Scientist: Which surface of Veg protein does this antibody Fv cover? Here are the sequences.

Target: MARNALLDIKRSLDGHIGERILLKANGGRRKTVERSGILEETYPSVFVVKLDDDQLFERVSYSYADILTETVELTVCRENEHIRITFVQQ

Starting Fv: VH: QVQLVESGGGVVQPGRSLRLSCASSGFTVSDYGMHWVRQPPGKGLEWVAFIQAKTGRQYYSDSVKGRFTISRDNSKNTVYLQMNSLRAEDTALYYCARESWSGGKLVGFAYWGQGTLVTVSS VL: EIVLTQSPSSLSASVQDRVTITCRASQVVSIWLAWFQQKPGKAPKLLIYAINNLQSGVPSRFRGSGSGTDFTLTISSLQPEDFATYYCQQLYSLRPTFGGGTKVDIK

A model of the two together, with the target as the first chain:
């Protein structure tokens, strides 16, 4: 059950490799850290984002569990729409 | 309005080559995954090849790997299937199909062309 | 390669019959299963995606169900326009595959 959910999240992200994304990560005490960049790759356990900002870090990775638990919210950004990737249990 | 038009089919001898085209309109071809699916006369659907949206990564069925090449030309908004070393079992109607996504979920092959017939016989 | 086995391969039914078609995957495909309808001389038409979501314009008499490896397409009251061949497709792999098809004929 939980394993299938993680694989489903990876499969959904596979279709968006190379697309521009917005990440909102929970920073504790209601603090949200926003990052934007390109979904660069989806590995078996983690996905990698190449960041836009001029910070020292070029890349960040997150687990698919971070999406499942909504610790990280991922939105695919296209010209006319933003598509939030969520996988809340059914 | 999304439209896919296949062309390039014909009758060829075994061992020869043929290139199919899928002329696309109503969308930017590099924004969506594009697939080739074939159907031998009187038989079922068989997936053939896939070119991934932005990245252009290519995937093939085992039956065509090493012989067929999917590609695209973004300036012509067209996807191609180069078919080399053709065999009698490659005889089929060849469709192109476009992926669709909704809310991060793959809807699947919502748009198809009319198909182009390839006949491989001596 | 993920093999999809449809059953039955063909069936005969009357208008207003309830029709059930099954699709079994050789391995788990989770929610990534679609159903298509194809009439002679026409391209396949997407009916259902992600197991149980109706594609736009598809009548509500079509219903998908199942989980994991075992999936079902149900037509609750068969209409004259529903005589066609039906295919399941898995999209779990980046190498999608189709079932062998189920032909639904008029009785």
């Amino acid at each position: 059950m939980a394993r299938n959910a993680l694989l489903d999240i990876k499969r959904s992200l596979d279709g968006h490799i190379g697309e521009r994304i917005l990440l909102k990560a929970n920073g504790g005490r209601r603090k949200t850290v926003e990052r934007s960049g390109i979904l660069e790759e989806t590995y078996p356990s983690v996905f990698v984002v190449k960041l836009d900002d001029d910070q020292l870090f070029e890349r960040v990775s997150y687990s698919y569990a971070d999406i499942l638990t909504e610790t990280v919210e991922l939105t695919v950004c296209r010209e006319n729409e933003h598509i939030r990737i969520t996988f809340v249990q059914q | 309005q999304v439209q896919l038009v296949e062309s390039g089919g014909g009758v060829v001898q075994p061992g020869r080559s043929l290139r199919l085209s899928c002329a696309s309109s109503g969308f930017t071809v590099s924004d969506y995954g594009m697939h080739w699916v074939r159907q031998p006369p009187g038989k079922g659907l068989e997936w053939v090849a896939f070119i991934q949206a932005k990245t252009g990564r290519q995937y093939y069925s085992d039956s065509v790997k090493g012989r067929f090449t999917i590609s695209r030309d973004n300036s012509k908004n067209t996807v191609y299937l180069q078919m080399n070393s053709l065999r009698a079992e490659d005889t089929a109607l060849y469709y192109c199909a476009r992926e669709s996504w909704s809310g991060g979920k793959l809807v699947g092959f919502a748009y198809w062309g009319q198909g182009t017939l390839v006949t491989v016989s001596s | 390669e993920i093999v999809l086995t449809q059953s039955p391969s063909s069936l005969s039914a009357s208008v207003q019959d309830r029709v059930t078609i099954t699709c079994r995957a050789s391995q788990v495909v989770s929610i990534w299963l679609a159903w298509f309808q194809q009439k002679p001389g026409k391209a396949p038409k997407l009916l259902i995606y992600a197991i149980n979501n109706l594609q736009s314009g598809v009548p509500s008499r079509f219903r998908g169900s199942g989980s994991g490896t075992d999936f079902t397409l149900t037509i609750s009251s068969l209409q004259p326009e529903d005589f066609a061949t039906y295919y399941c497709q898995q999209l779990y792999s980046l190498r999608p595959t189709f079932g062998g098809g189920t032909k639904v004929d008029i009785k």

Colleague: It covers a helix near the target's N-terminus and the neighbouring loop and strands. Every structure and binding verdict here comes from prediction, not measurement. Numbering is sequential along each chain, and the antibody's residues are marked heavy or light.

Scientist: Does heavy Gly103Tyr raise, lower or preserve binding?

Colleague: It lowers predicted binding. This CDR-H3 glycine grazes target Ile83 and Arg84, and the mutant has no reliable placement. A large ring may not fit there.

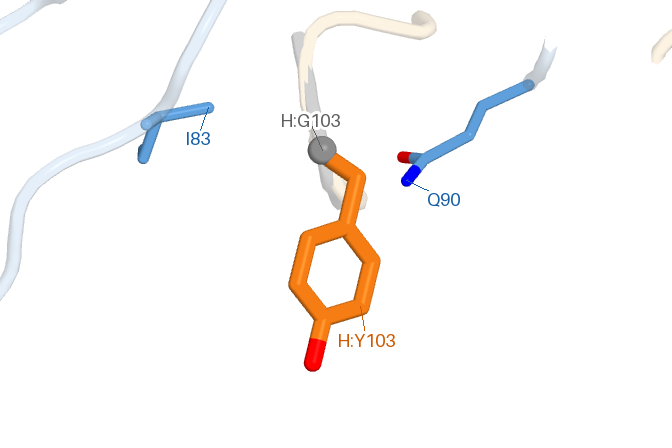
Heavy Gly103Tyr beside target Ile83 and Gln90, with the old side chain gray, the new one orange and target residues blue. Each close-up shows one of several predicted models, with close polar atoms joined by dashes; the discussion ignores those that don't recur across predictions.

Scientist: What's the effect of heavy Tyr32Lys?

Colleague: Neutral, as modelled. The CDR-H1 tyrosine only brushes target Arg78. Lysine brings a like charge near it, apparently at little cost. The baseline stays.

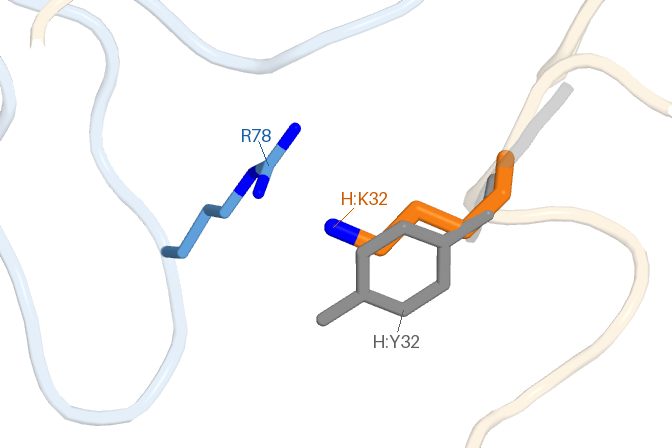
Heavy Tyr32Lys beside target Arg78.

Scientist: How does binding shift, if at all, with heavy Gly103Gln + heavy Lys105Met?

Colleague: It isn't predicted to shift much, so neither is kept. Glutamine retains the faint contact with target Ile83 and Arg84, while methionine loses lysine's marginal touch on target Ser12.

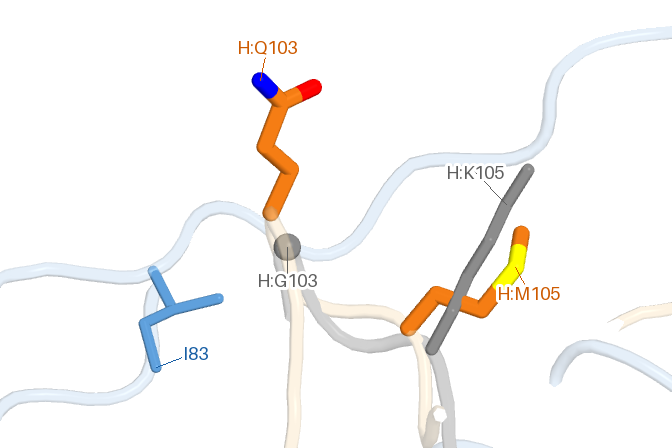
Heavy Gly103Gln + heavy Lys105Met with target Ile83.

Scientist: Does heavy Trp101Thr favour or disfavour binding?

Colleague: It disfavours binding in the prediction. This CDR-H3 tryptophan lies against target Ser12, Gly15 and His16. Threonine is probably too small to cover that patch, though the mutant's pose is uncertain.

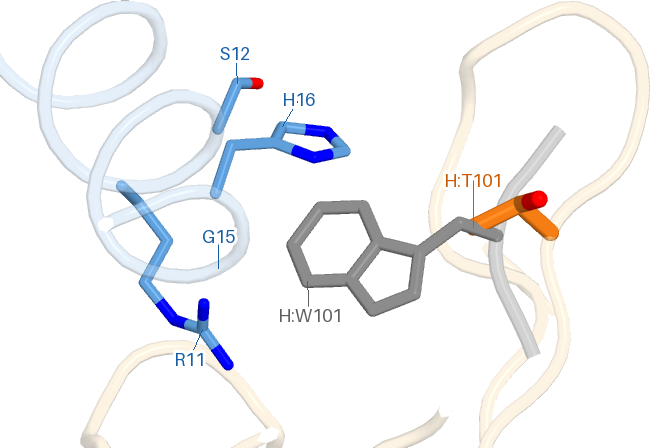
Heavy Trp101Thr with target Arg11, Ser12, Gly15 and His16.

Scientist: Characterise the outcome of light Leu94Asp.

Colleague: Impaired binding is predicted. The CDR-L3 leucine skims target Arg11 and Asp14. No dependable pose emerges with aspartate, so repulsion from target Asp14 is only a possibility.

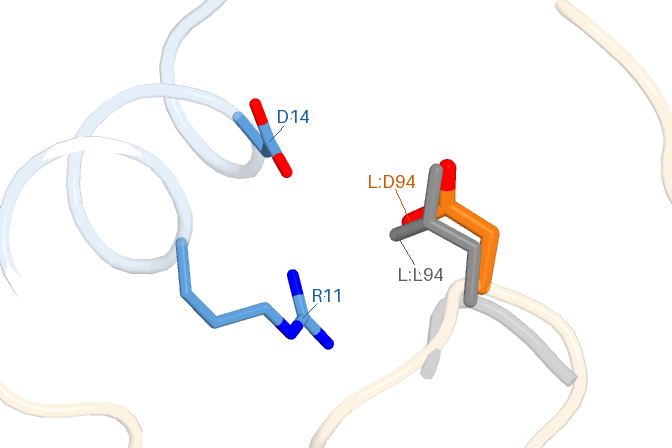
Light Leu94Asp beside target Arg11 and Asp14.

Scientist: Does heavy Lys105His + light Tyr92Glu raise, lower or preserve binding?

Colleague: It lowers modelled binding and leaves the pose unresolved. Heavy Lys105 hardly reaches target Ser12, whereas light Tyr92 rests on target Leu7 and hydrogen-bonds through its backbone to target Arg11. Losing the ring may matter, but neither mutation is isolated.

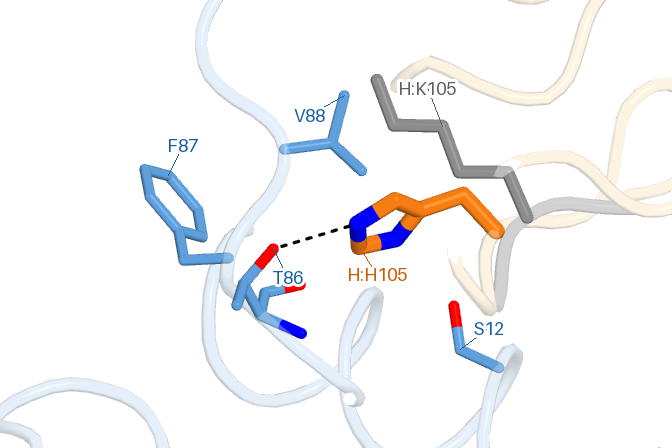
Heavy Lys105His with target Ser12, Thr86, Phe87 and Val88.

Scientist: What's the effect of heavy Gly104Pro?

Colleague: Strongly positive in the prediction, and this becomes the baseline. Proline keeps the backbone hydrogen bond to target Ser12 and adds packing against target Val88. Heavy Lys105 now bonds to the backbone of target Gln89, and light Ile51 and Gly66 engage target Gln90. Proline may stiffen CDR-H3 while giving the target's tail a nonpolar resting place.

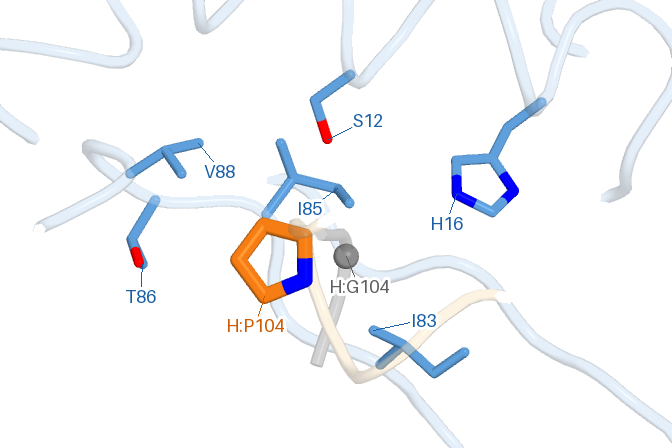
Heavy Gly104Pro with target Ser12, His16, Ile83, Ile85, Thr86 and Val88.

Scientist: How does binding shift, if at all, with light Leu91Lys?

Colleague: Predicted binding shifts sharply downward. The backbone hydrogen bond from CDR-L3 to target Arg11 survives, but lysine puts a positive charge beside that arginine, which probably repels it.

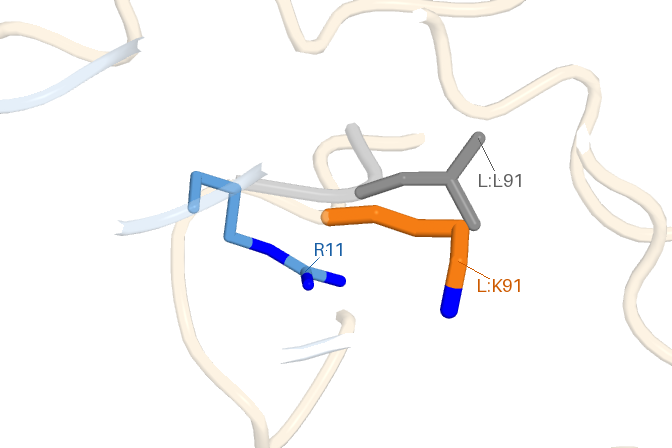
Light Leu91Lys beside target Arg11.

Scientist: Does heavy Arg57Asn favour or disfavour binding?

Colleague: It strongly disfavours computed binding. The CDR-H2 arginine forms a salt bridge with target Glu41, while the shorter, neutral asparagine holds no lasting contact. Heavy Lys105 also loses its bond to target Gln89, and added packing of light Ile31 against target Gln90 evidently doesn't compensate.

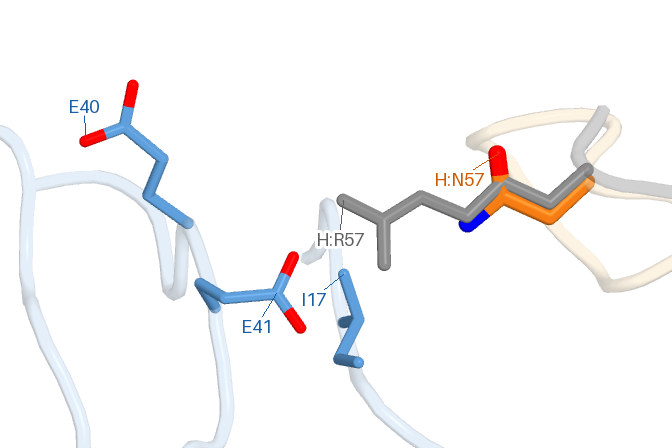
Heavy Arg57Asn with target Ile17, Glu40 and Glu41.

Scientist: Characterise the outcome of heavy Lys54Glu.

Colleague: Greatly impaired binding, as modelled. This CDR-H2 lysine lies against target Gly18 and Glu19. The mutant can't be placed reliably, but setting one glutamate near another plausibly causes repulsion.

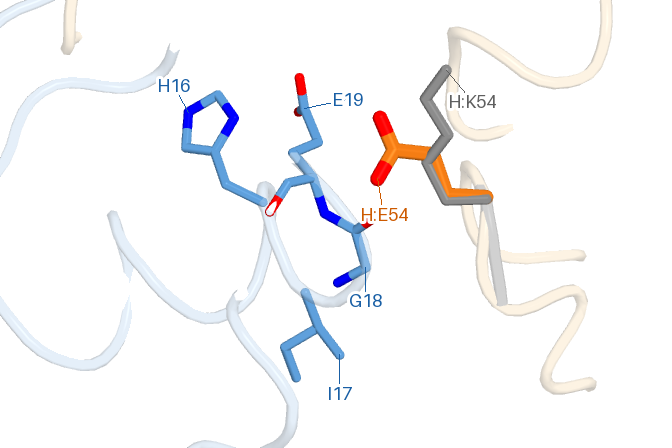
Heavy Lys54Glu laid onto the earlier design's pose, with target His16, Ile17, Gly18 and Glu19.

Scientist: Does heavy Gly103Asn + light Ser93Pro raise, lower or preserve binding?

Colleague: It lowers predicted binding considerably, with no trustworthy pose. The glycine only grazes target Ile83, and the serine target Arg11, so those contacts don't explain it. Either mutation might distort its loop.

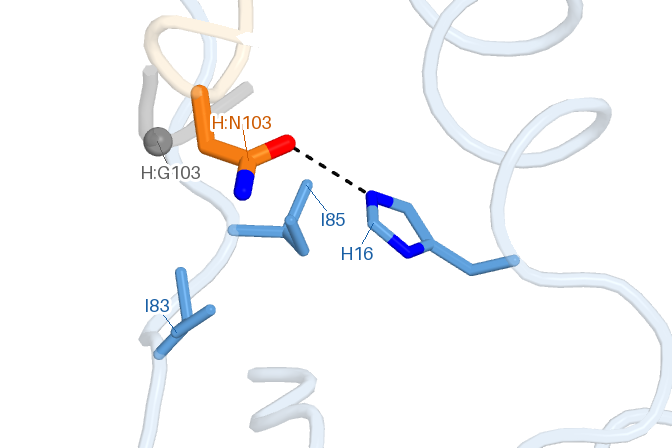
Heavy Gly103Asn with target His16, Ile83 and Ile85.

Scientist: What's the effect of heavy Thr55Gly?

Colleague: Positive, as computed, and it joins the baseline. Threonine sits against target Ile17, while glycine just brushes target Gly18. Elsewhere, heavy Thr28 and Asp31 gain hydrogen bonds to target Glu79 and Arg78 respectively, and heavy Ala53 meets target Glu19. Packing is lost between heavy Lys54 and target Gly18, light Ile51 and target Gln90, and light Tyr92 and target Leu7. Glycine may let CDR-H2 relax so the heavy chain seats better.

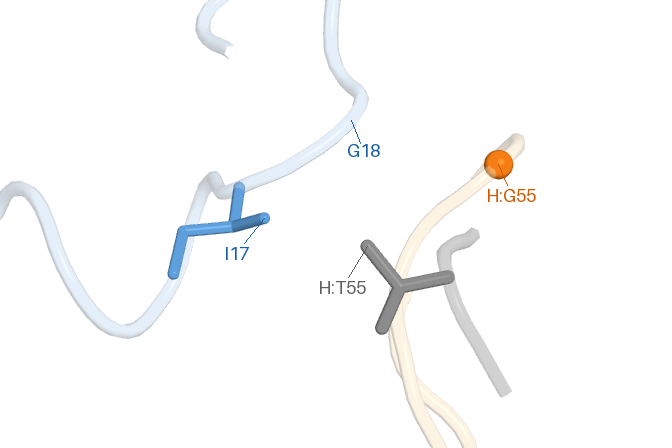
Heavy Thr55Gly beside target Ile17 and Gly18.

Scientist: How does binding shift, if at all, with heavy Trp101Tyr + light Ile31Tyr?

Colleague: It shifts upward in the prediction, and both enter the baseline, though their contributions can't be separated. Heavy Tyr101 gives up tryptophan's packing on target Ser12 and Gly15, keeps target His16 and Ile83, and adds a hydrogen bond to that histidine. Light Tyr31, in CDR-L1, retains isoleucine's contacts with target Val88 and Gln90 and also reaches target Asp8.

Around them, heavy Gln52 bonds to the backbone of target Gly15, heavy Pro104 meets target Thr86, and light Leu94 settles against target Arg11. Heavy Pro104 and Lys105 lose their hydrogen bonds to the target, and light Trp32 its packing on target Asp8.

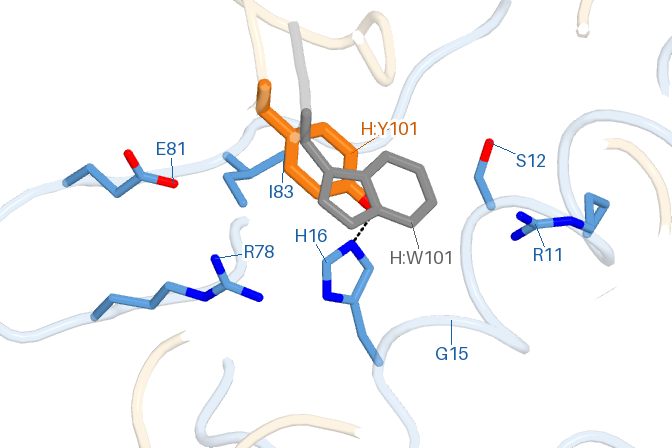
Heavy Trp101Tyr with target residues including Ser12, Gly15, His16 and Ile83.

Scientist: Does heavy Arg57His favour or disfavour binding?

Colleague: It disfavours predicted binding. Histidine keeps arginine's contact with target Ile17 but not the salt bridge to target Glu41. As with asparagine, that suggests a need for reach and positive charge.

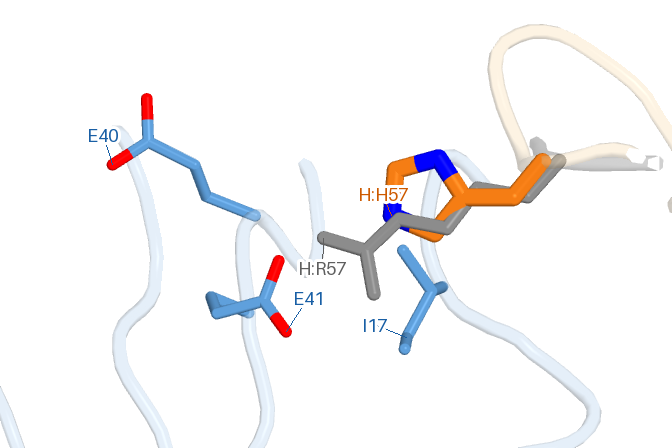
Heavy Arg57His with target Ile17, Glu40 and Glu41.

Scientist: Characterise the outcome of heavy Tyr32Val + light Leu94Gln.

Colleague: Severely impaired binding is expected, and the pose is uncertain. The tyrosine only skims target Arg78 and Glu81, while the leucine presses against target Arg11 and Asp14. The earlier aspartate mutant makes losing leucine the likelier cause, but valine could contribute.

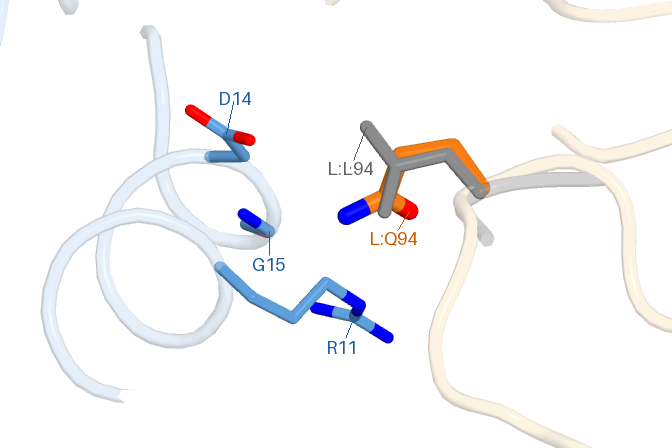
Light Leu94Gln laid onto the earlier design's pose, with target Arg11, Asp14 and Gly15.

Scientist: Does heavy Leu106Ala raise, lower or preserve binding?

Colleague: It lowers computed binding steeply, leaving no convincing pose. Leucine's faint contact with target Arg11 doesn't account for that. Perhaps its bulk supports the shape of CDR-H3.

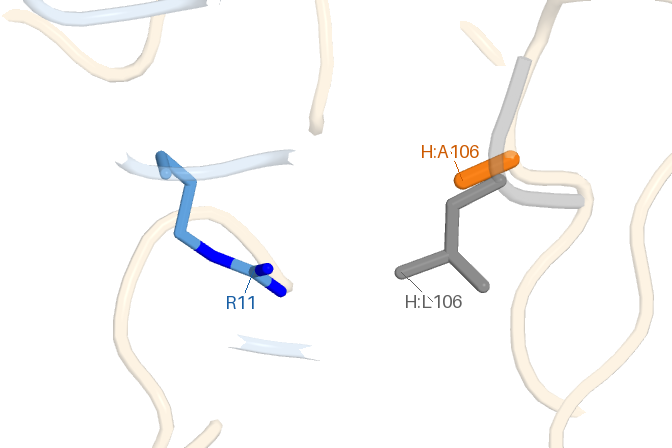
Heavy Leu106Ala laid onto the earlier design's pose, with target Arg11.

Scientist: What's the effect of light Tyr31Thr?

Colleague: Negative, as predicted. Tyrosine spans target Asp8, Val88 and Gln90, whereas threonine keeps only the glutamine. It seems too short to bridge the target's helix and tail.

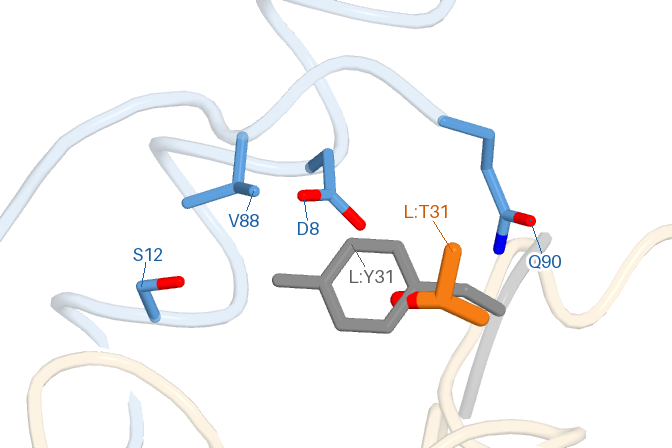
Light Tyr31Thr with target Asp8, Ser12, Val88 and Gln90.

Scientist: How does binding shift, if at all, with heavy Tyr32Ser?

Colleague: Modelled binding hardly shifts, so the baseline stays. Serine still grazes target Arg78 but no longer target Glu81, and heavy Asp31 gains packing against target Glu79. As with lysine here, the ring looks dispensable.

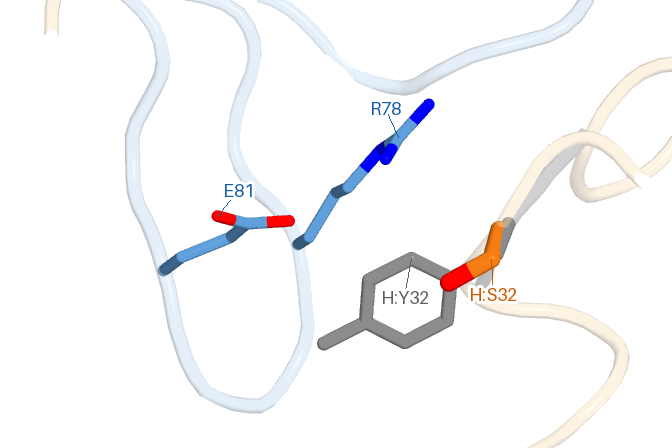
Heavy Tyr32Ser beside target Arg78 and Glu81.

Scientist: Which design comes out best overall?

Colleague: The one carrying heavy Thr55Gly + heavy Trp101Tyr + heavy Gly104Pro + light Ile31Tyr. It is predicted to bind far better than the start, with a confidently modelled interface.

Its sequence: VH: QVQLVESGGGVVQPGRSLRLSCASSGFTVSDYGMHWVRQPPGKGLEWVAFIQAKGGRQYYSDSVKGRFTISRDNSKNTVYLQMNSLRAEDTALYYCARESYSGPKLVGFAYWGQGTLVTVSS VL: EIVLTQSPSSLSASVQDRVTITCRASQVVSYWLAWFQQKPGKAPKLLIYAINNLQSGVPSRFRGSGSGTDFTLTISSLQPEDFATYYCQQLYSLRPTFGGGTKVDIK

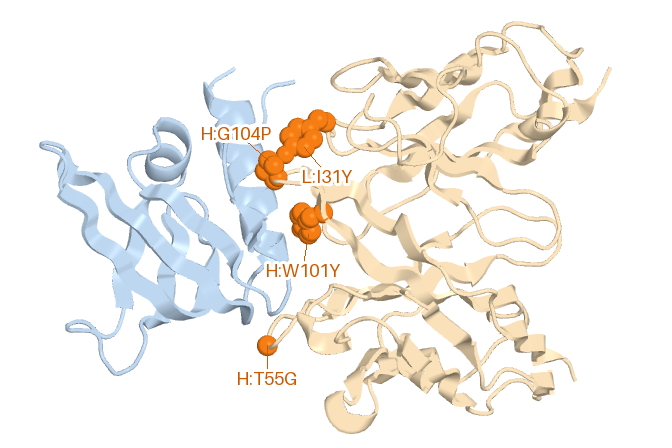
The whole final complex, with the target pale blue, the binder pale orange and side chains that differ from the start as orange spheres.

Scientist: So what does this target want from a binder?

Colleague: Along the target's helix, the predictions favour hydrogen bonds from light Ser30 and Trp32 to target Asp8, backbone bonds from light Leu91 and Tyr92 to target Arg11, and a nonpolar leucine at light 94. They favour an aromatic ring at heavy 101 against target His16, heavy Gln52 bonding to the helix backbone, and arginine at heavy 57 for target Glu41. Proline at heavy 104 and tyrosine at light 31 hold the target's tail, while glycine at heavy 55 and leucine at heavy 106 probably serve loop shape.

They disfavour positive charge at light 91, acids at heavy 54 or light 94, tyrosine at heavy 103, and small replacements at heavy 57, 101 and 106 or light 31. Heavy 32, at the rim, accepts lysine or serine with little predicted change.